# Fitting a nanobody to a Hyphomicrobiales toxin

A tyrosine projects from a helix of our target, a toxin from Hyphomicrobiales, offering its broad ring to a nanobody. The structures and outcomes discussed here all come from computed models judged at the binding interface, not from measurements.

The target sequence: MRNFFLSIDAETDIQDIYIFSEEKWGEQQAQTYVYDLYEAFNTIGDNPRMGRLRRELGDGIRSLPHGSHVVFFMEWQGETAIMRVLHKSRDYEELFETYNPAPSIKSSKYGK

The starting nanobody: QLQLVESGGGLVQPGGSLRLSCEASGSIFGIYMMAWYRQAPGKQRELVAWITRLDVIIYADSVKGRFTISRDNAKNTVYLQMNSLRPEDTAIYYCAANDNYRIRGADHWGKGTPVTVSS

Predicted complex (target, then binder):
Amino acid sequence: MRNFFLSIDAETDIQDIYIFSEEKWGEQQAQTYVYDLYEAFNTIGDNPRMGRLRRELGDGIRSLPHGSHVVFFMEWQGETAIMRVLHKSRDYEELFETYNPAPSIKSSKYGK
Amino acid sequence: QLQLVESGGGLVQPGGSLRLSCEASGSIFGIYMMAWYRQAPGKQRELVAWITRLDVIIYADSVKGRFTISRDNAKNTVYLQMNSLRPEDTAIYYCAANDNYRIRGADHWGKGTPVTVSS
Repeated sequence: MRNFFLSIDAETDIQDIYIFSEEKWGEQQAQTYVYDLYEAFNTIGDNPRMGRLRRELGDGIRSLPHGSHVVFFMEWQGETAIMRVLHKSRDYEELFETYNPAPSIKSSKYGK
Repeated sequence: QLQLVESGGGLVQPGGSLRLSCEASGSIFGIYMMAWYRQAPGKQRELVAWITRLDVIIYADSVKGRFTISRDNAKNTVYLQMNSLRPEDTAIYYCAANDNYRIRGADHWGKGTPVTVSS
């Protein structure tokens, strides 16, 4: 059963989180944080209407906090797309002002 | 069609080592997250180790420090180096691949390679 997928941008966000966490707190802590983050994605996929609807960021965009980050997701063609995983200090309105998730979603699902 | 073929399983004494290999064919290897799972008799299949296409690695708590996952893109192969083996590691080991980066299950599975750790 498929319940979520990651955009390429989200994959890159997670890699950056892993590298930062590994450098600051070591490999075991980084692996634990990323594992728990993926479990949160599974939960979102099972309950795609959870979290906060963020109309100010765009139609259908939802967010769910996780640790020091916020997971941004939406329904895309009947599936749950994890679009970004951003640090809670970021300016989301600026980031999403011109953000188009479609290229990142298409690259993830269909390859480059 | 992605196809996965495991090898390297067998019988080994406690404290011994084995290196499992999983060769992928039929699709571009580098676009998949690769994983090893295992299933002991009467148990549910469980994640052992996981490596994303961007080299983020996760291990099950029970194998941390003893097992190492790696990949060789030139050979389209993922490996599991298993050291300090215990009887509790006895299981059928499955290579798995996902094109959607989830850790509960996989899109593609190999047939499995049995590992027995016994005196």

Numbering runs sequentially along each chain, without an antibody scheme. That tyrosine is target Tyr38, and at the start it meets binder Trp50 from CDR2 and binder Tyr101 and Ile103 from CDR3. Each variant is made from the running best and compared with it.

## 1. L54I

Problem: What happens when binder Leu54, in CDR2, becomes its isomer isoleucine?

Solution: L54I is predicted to destabilize the complex, so leucine stays. Leu54 rests against target Glu11 and Gln15 and makes a backbone hydrogen bond to Gln15. The variant yields no reliable bound arrangement, so we can only infer that side-chain shape matters here.

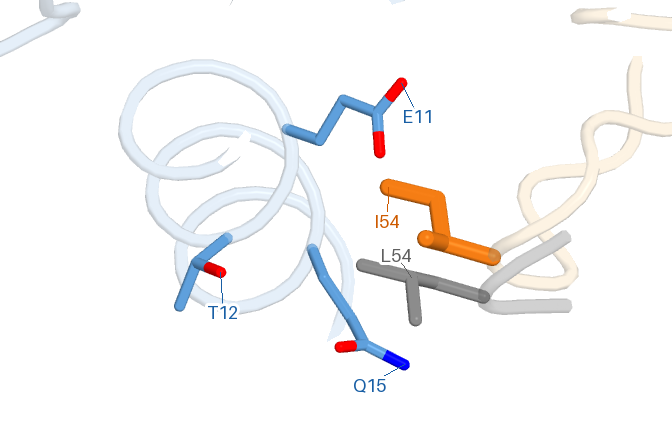
L54I is shown with the old side chain in gray, the new in orange, and target Glu11, Thr12 and Gln15 in blue. These views use one predicted model apiece and draw its polar contacts as dashes; the discussion ignores those that don't recur across predictions.

## 2. M33V+I57H+Y59H

Problem: How does a valine in CDR1 fare together with two histidines in CDR2?

Solution: M33V+I57H+Y59H is predicted to stabilize the complex and becomes the running best. Binder Tyr59 only grazes target Gln31, whereas His59 hydrogen-bonds to it through both backbone and side chain. Binder position 57 trades its backbone bond to Gln31 for hydrogen bonds to target Tyr18 and Glu27, plus packing against Tyr18. Position 33 has no steady contact either way. No single substitution can claim the gain.

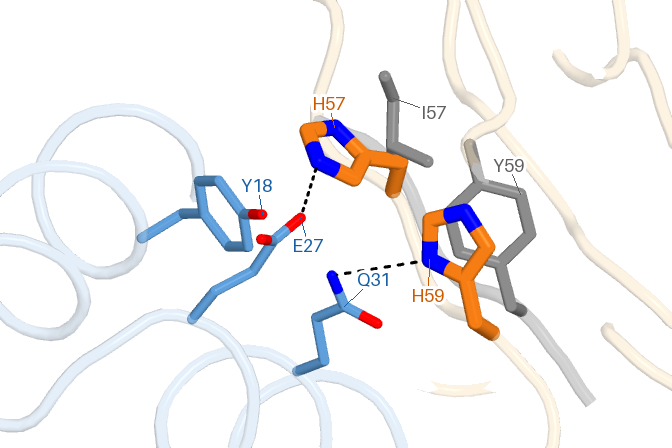
I57H and Y59H appear with target Tyr18, Glu27 and Gln31.

## 3. L54A

Problem: What if binder Leu54 is trimmed to alanine?

Solution: L54A is predicted to destabilize the complex greatly and is dropped. The backbone hydrogen bond to target Gln15 survives, but packing against Glu11 and Gln15 disappears. Those polar residues have nonpolar stems, which leucine probably has the reach and shape to cover.

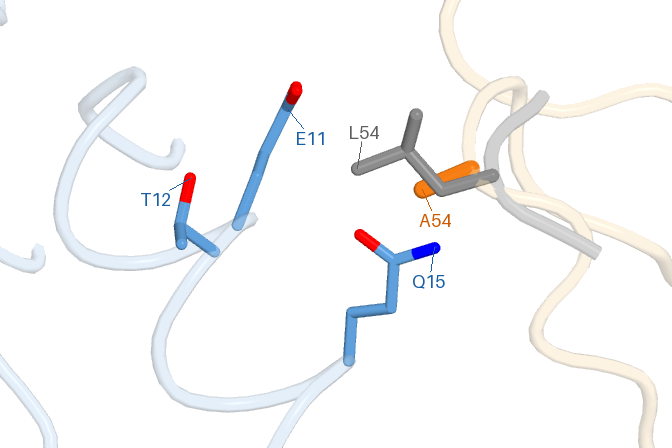
L54A is drawn beside target Glu11, Thr12 and Gln15.

## 4. W50L

Problem: How does leucine compare with the binder's Trp50 in CDR2?

Solution: A large destabilization is predicted for W50L, so tryptophan remains. Trp50 lies against target Tyr38, while the variant cannot be placed on the target with confidence. A smaller, nonaromatic side chain plausibly leaves the tyrosine ring poorly supported.

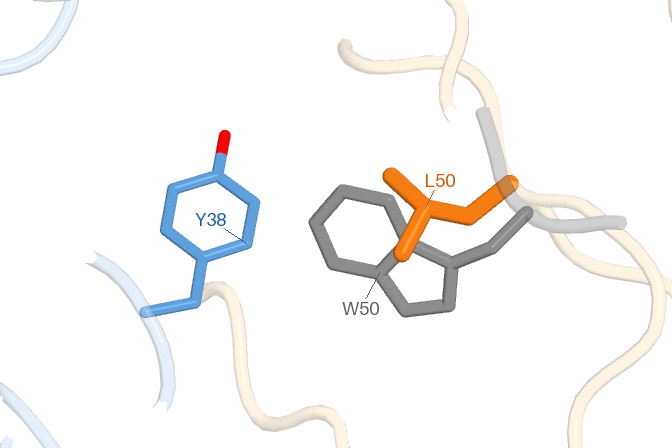
W50L is shown next to target Tyr38.

## 5. R102H

Problem: What follows when binder Arg102, in CDR3, becomes histidine?

Solution: R102H is predicted to destabilize the complex and is set aside. Arginine's hydrogen bond to target Asn42 gives way to packing against target Arg2. Binder Tyr101 loses target Phe4, although binder Ile103 and Arg104 gain contacts, including a salt bridge from Arg104 to target Asp46. This mixed exchange offers no clear explanation.

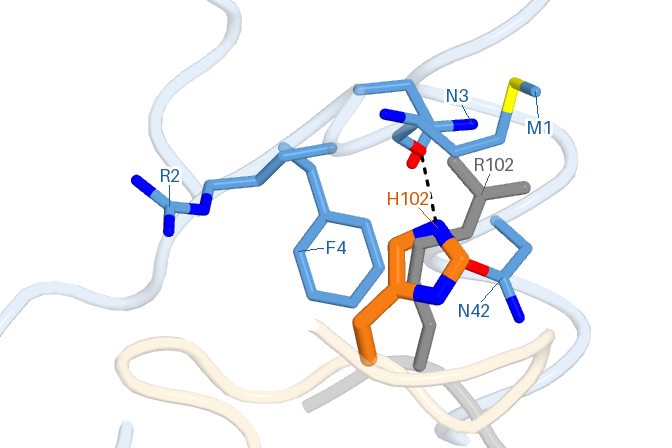
R102H appears with target Arg2, Phe4 and Asn42.

## 6. I103N

Problem: What does a polar amide do in place of binder Ile103 in CDR3?

Solution: The prediction is that I103N destabilizes the complex, and isoleucine stays. Ile103 nestles against target Tyr35 and Tyr38. Asparagine keeps Tyr35 and adds a hydrogen bond to target Glu39, but loses Tyr38. The new bond apparently does not repay the lost nonpolar contact.

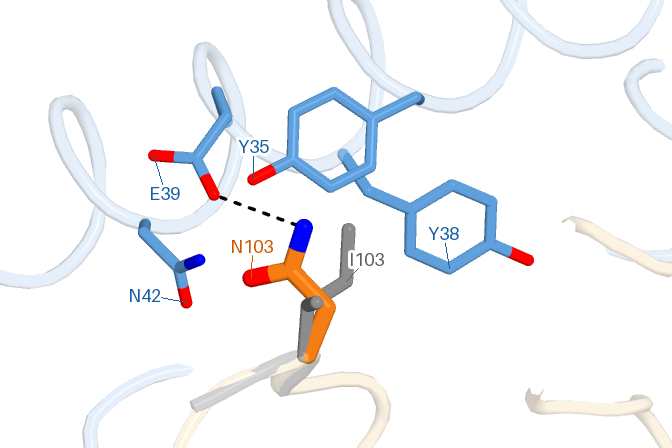
I103N is drawn among target Tyr35, Tyr38, Glu39 and Asn42.

## 7. F29Y

Problem: What comes of adding a hydroxyl to binder Phe29 in CDR1?

Solution: F29Y leaves predicted stability about the same and is not adopted. Phenylalanine just brushes target Gly111, while tyrosine lies along Tyr110, Gly111 and Lys112 and hydrogen-bonds to their backbone. These residues end the target chain and may be too mobile to reward the contacts.

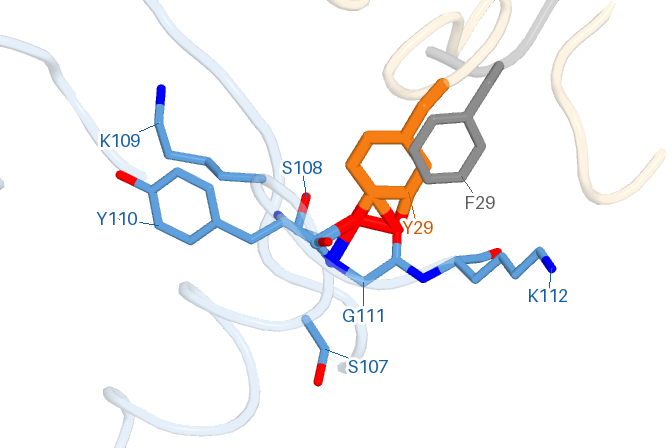
F29Y is shown with the target stretch from Ser107 to Lys112.

## 8. V56D+I58L+R104T

Problem: How do aspartate and leucine in CDR2 combine with threonine in CDR3?

Solution: V56D+I58L+R104T is predicted to destabilize the complex severely and is discarded. In the running best, binder Val56 sits against target Gln15, Tyr18 and Val34, binder Ile58 meets target Tyr35, and binder Arg104 forms a salt bridge with target Glu39. The variant has no dependable bound model. Burying a charge and removing a salt bridge could both hurt, but their effects cannot be separated.

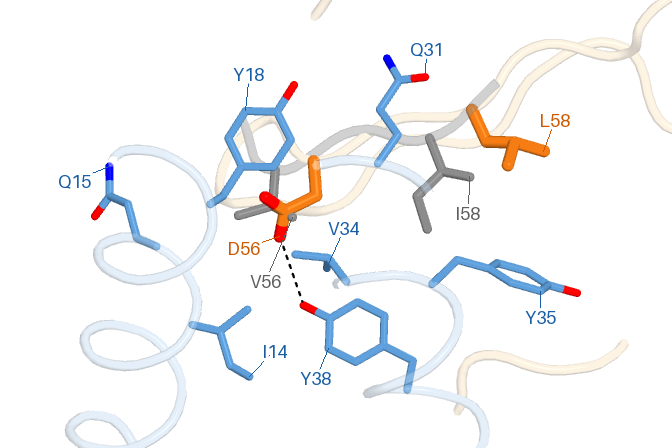
V56D and I58L appear with target Gln15, Tyr18, Val34 and Tyr35.

## 9. H57I

Problem: What if binder His57 in CDR2 returns to isoleucine?

Solution: H57I is predicted to stabilize the complex and is carried forward. The hydrogen bonds to target Tyr18 and Glu27 go, and isoleucine leans on target Gln31. Binder Ile58 gains target Tyr38, while binder Tyr101 loses target Phe4. Perhaps CDR2 settles more snugly. The advantage over the start now rests on M33V+Y59H.

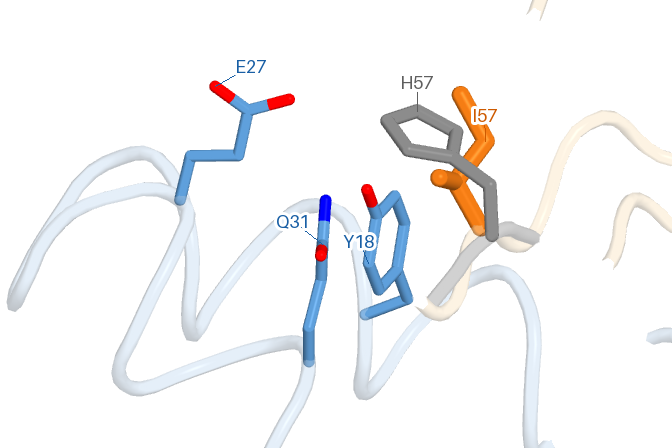
H57I is drawn beside target Tyr18, Glu27 and Gln31.

## 10. Y32K

Problem: How does lysine fare in place of binder Tyr32 in CDR1?

Solution: Y32K joins the running best, as it is predicted to stabilize the complex. Both side chains hydrogen-bond to the backbone of target Ser108, so the contacts do not explain the gain. A positive charge near target Glu11 might help, but that is conjecture.

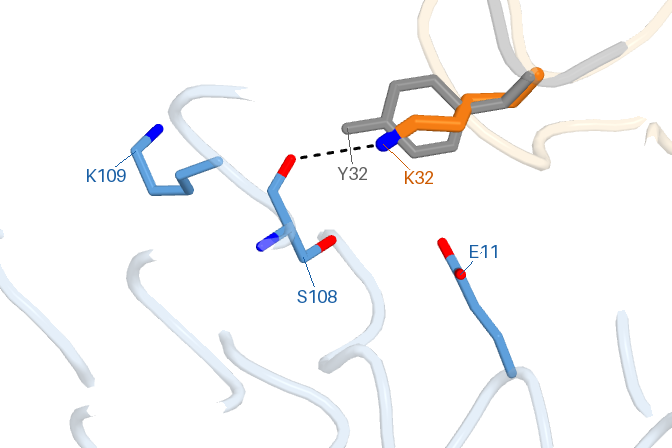
Y32K is shown with target Glu11, Ser108 and Lys109.

## 11. R102N

Problem: What happens when binder Arg102 becomes the shorter, neutral asparagine?

Solution: R102N is predicted to stabilize the complex, and we keep it. Arginine here presses against target Phe4, whereas asparagine only skims Phe4 and Asn42. Binder Ile103 gains target Glu39, and binder Arg104 gains a salt bridge to target Asp46. Both gains also accompany R102H, so they cannot be the whole explanation.

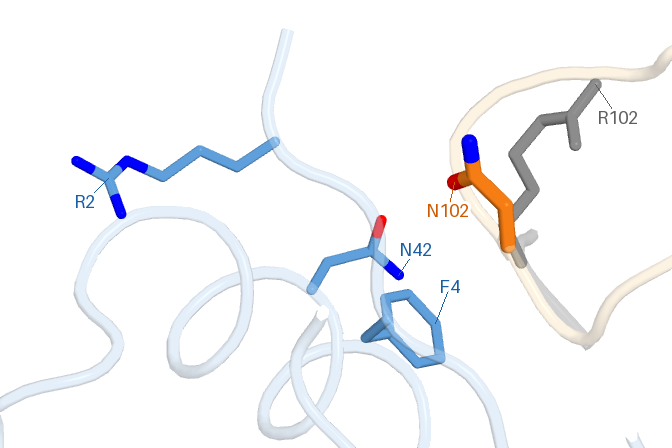
R102N appears with target Arg2, Phe4 and Asn42.

## 12. F29Y

Problem: With Lys32, Ile57 and Asn102 in the binder, what does tyrosine do at position 29?

Solution: Again F29Y is predicted to leave stability essentially unchanged, and phenylalanine stays. Phe29 touches target Lys112. Tyrosine adds packing against Gly111 and hydrogen bonds to the backbone of Tyr110, Gly111 and Lys112, without evident benefit.

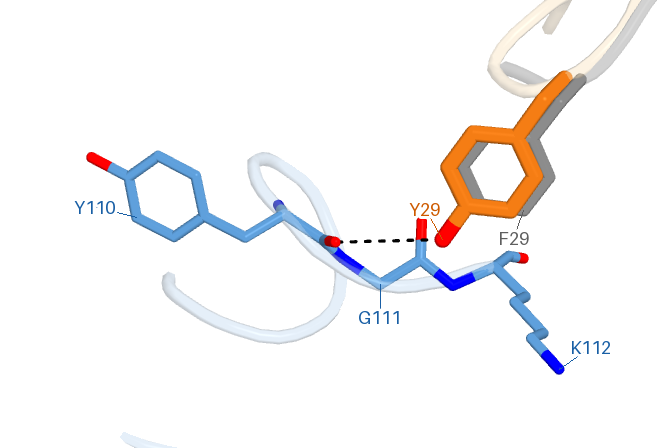
F29Y is drawn next to target Tyr110, Gly111 and Lys112.

## 13. I58L

Problem: What does leucine at binder position 58 in CDR2 do on its own?

Solution: Alone, I58L is predicted to destabilize the complex, so it is not kept. Leucine retains isoleucine's contacts with target Val34, Tyr35 and Tyr38 and adds Gln31, but binder Val56 loses Val34. Moving the side chain's branch point may disturb how these neighbours fit together.

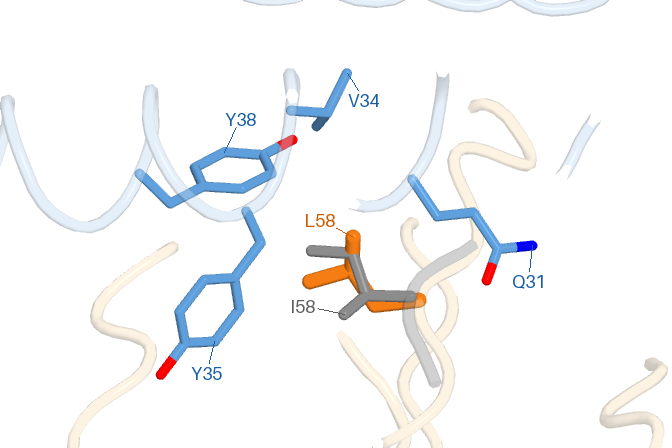
I58L is shown among target Gln31, Val34, Tyr35 and Tyr38.

## 14. F29E

Problem: What if the ring of binder Phe29 gives way to glutamate?

Solution: F29E is predicted neither to stabilize nor to destabilize the complex appreciably, and the running best stands. The contact with target Lys112 vanishes, and nothing steady replaces it. Together with F29Y, this suggests that the target's tail contributes little through this position.

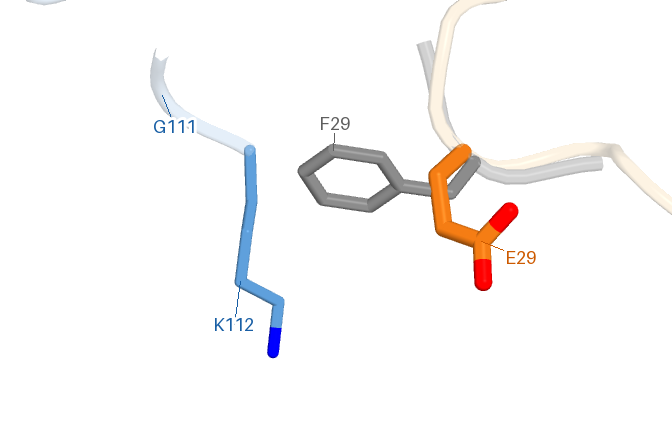
F29E appears with target Gly111 and Lys112.

## 15. L54F+I57M+N102P

Problem: How do phenylalanine and methionine in CDR2 fare alongside proline in CDR3?

Solution: L54F+I57M+N102P is predicted to destabilize the complex sharply and is dropped. Binder Phe54 keeps leucine's contacts, while Met57 and Pro102 turn light touches into packing against target Tyr18 and Phe4, respectively. CDR3 gains contacts with target Arg2, but binder Arg104 loses its salt bridge to target Asp46. Crowding at position 54 or a proline-constrained loop could be responsible, though neither is tested alone.

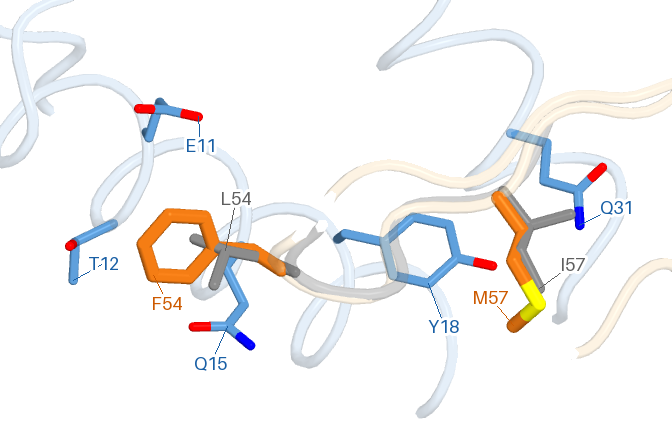
L54F and I57M are drawn with target Glu11, Gln15, Tyr18 and Gln31.

## 16. F29M+Y101I+I103Y

Problem: What happens when the binder's Tyr101 and Ile103 trade side chains and Phe29 becomes methionine?

Solution: A much less stable complex is predicted for F29M+Y101I+I103Y, so the running best stays. Binder Met29 has no steady contact. Ile101 still meets target Leu6, Glu11 and Tyr38 but lacks tyrosine's hydrogen bond to Glu11. Tyr103 keeps isoleucine's partners and adds a hydrogen bond to target Glu39. Elsewhere, binder Lys32 gains a salt bridge to Glu11, while binder Ile58 and Lys64 lose packing against target Val34 and Gln28. The swap may shift the whole fit, but no substitution is isolated.

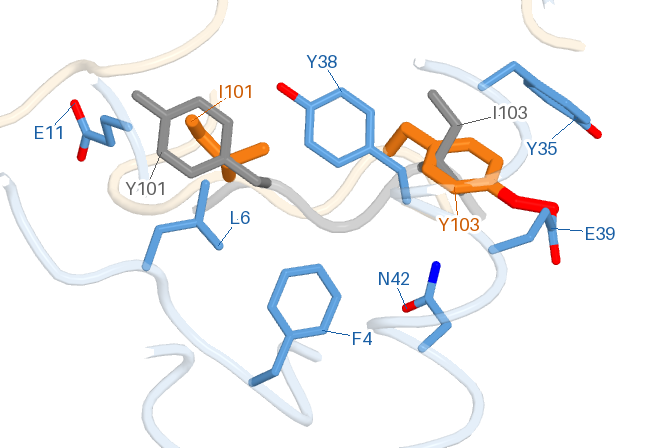
Y101I and I103Y are shown with target Leu6, Glu11, Tyr35, Tyr38 and Glu39.

## What this target wants

The overall best is variant 11, which carries Y32K+M33V+Y59H+R102N and is predicted to form a far more stable complex than the start.

Its sequence: QLQLVESGGGLVQPGGSLRLSCEASGSIFGIKVMAWYRQAPGKQRELVAWITRLDVIIHADSVKGRFTISRDNAKNTVYLQMNSLRPEDTAIYYCAANDNYNIRGADHWGKGTPVTVSS

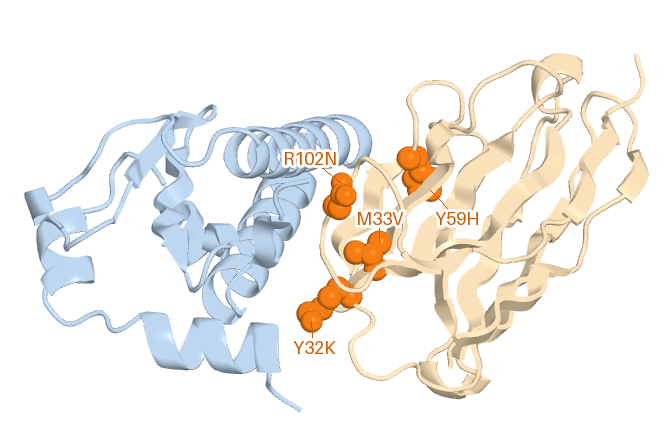
The whole complex shows the target in pale blue and the binder in pale orange, with side chains that differ from the start as orange spheres.

The predictions favor closely fitted nonpolar side chains over the target's helices. In CDR2, Leu54 covers target Glu11 and Gln15, Val56 meets Ile14, Gln15, Tyr18 and Val34, and Ile58 meets Val34, Tyr35 and Tyr38. From CDR3, Tyr101 and Ile103 also close around target Tyr38. Tryptophan is favored over leucine at binder position 50, although it is not among the final model's main contacts.

Polar partners surround this core. Binder Arg53 and Tyr101 engage target Glu11, binder His59 bonds to target Gln31, and framework Lys64 reaches target Gln28 and Thr32. Binder Arg104 pairs with target Glu39 and Asp46. The predictions also prefer lysine at binder position 32, isoleucine at 57 and asparagine at 102, while position 29 tolerates either a ring or an acid.

They disfavor shrinking or rebranching Leu54, leucine at 50 or 58, histidine at 102 and asparagine at 103. Aspartate at 56, proline at 102 and the exchange of 101 with 103 are suspect only as parts of combinations. Above all, the predictions favor preserving the fit around target Tyr38 and Gln15 over adding hydrogen bonds at the rim.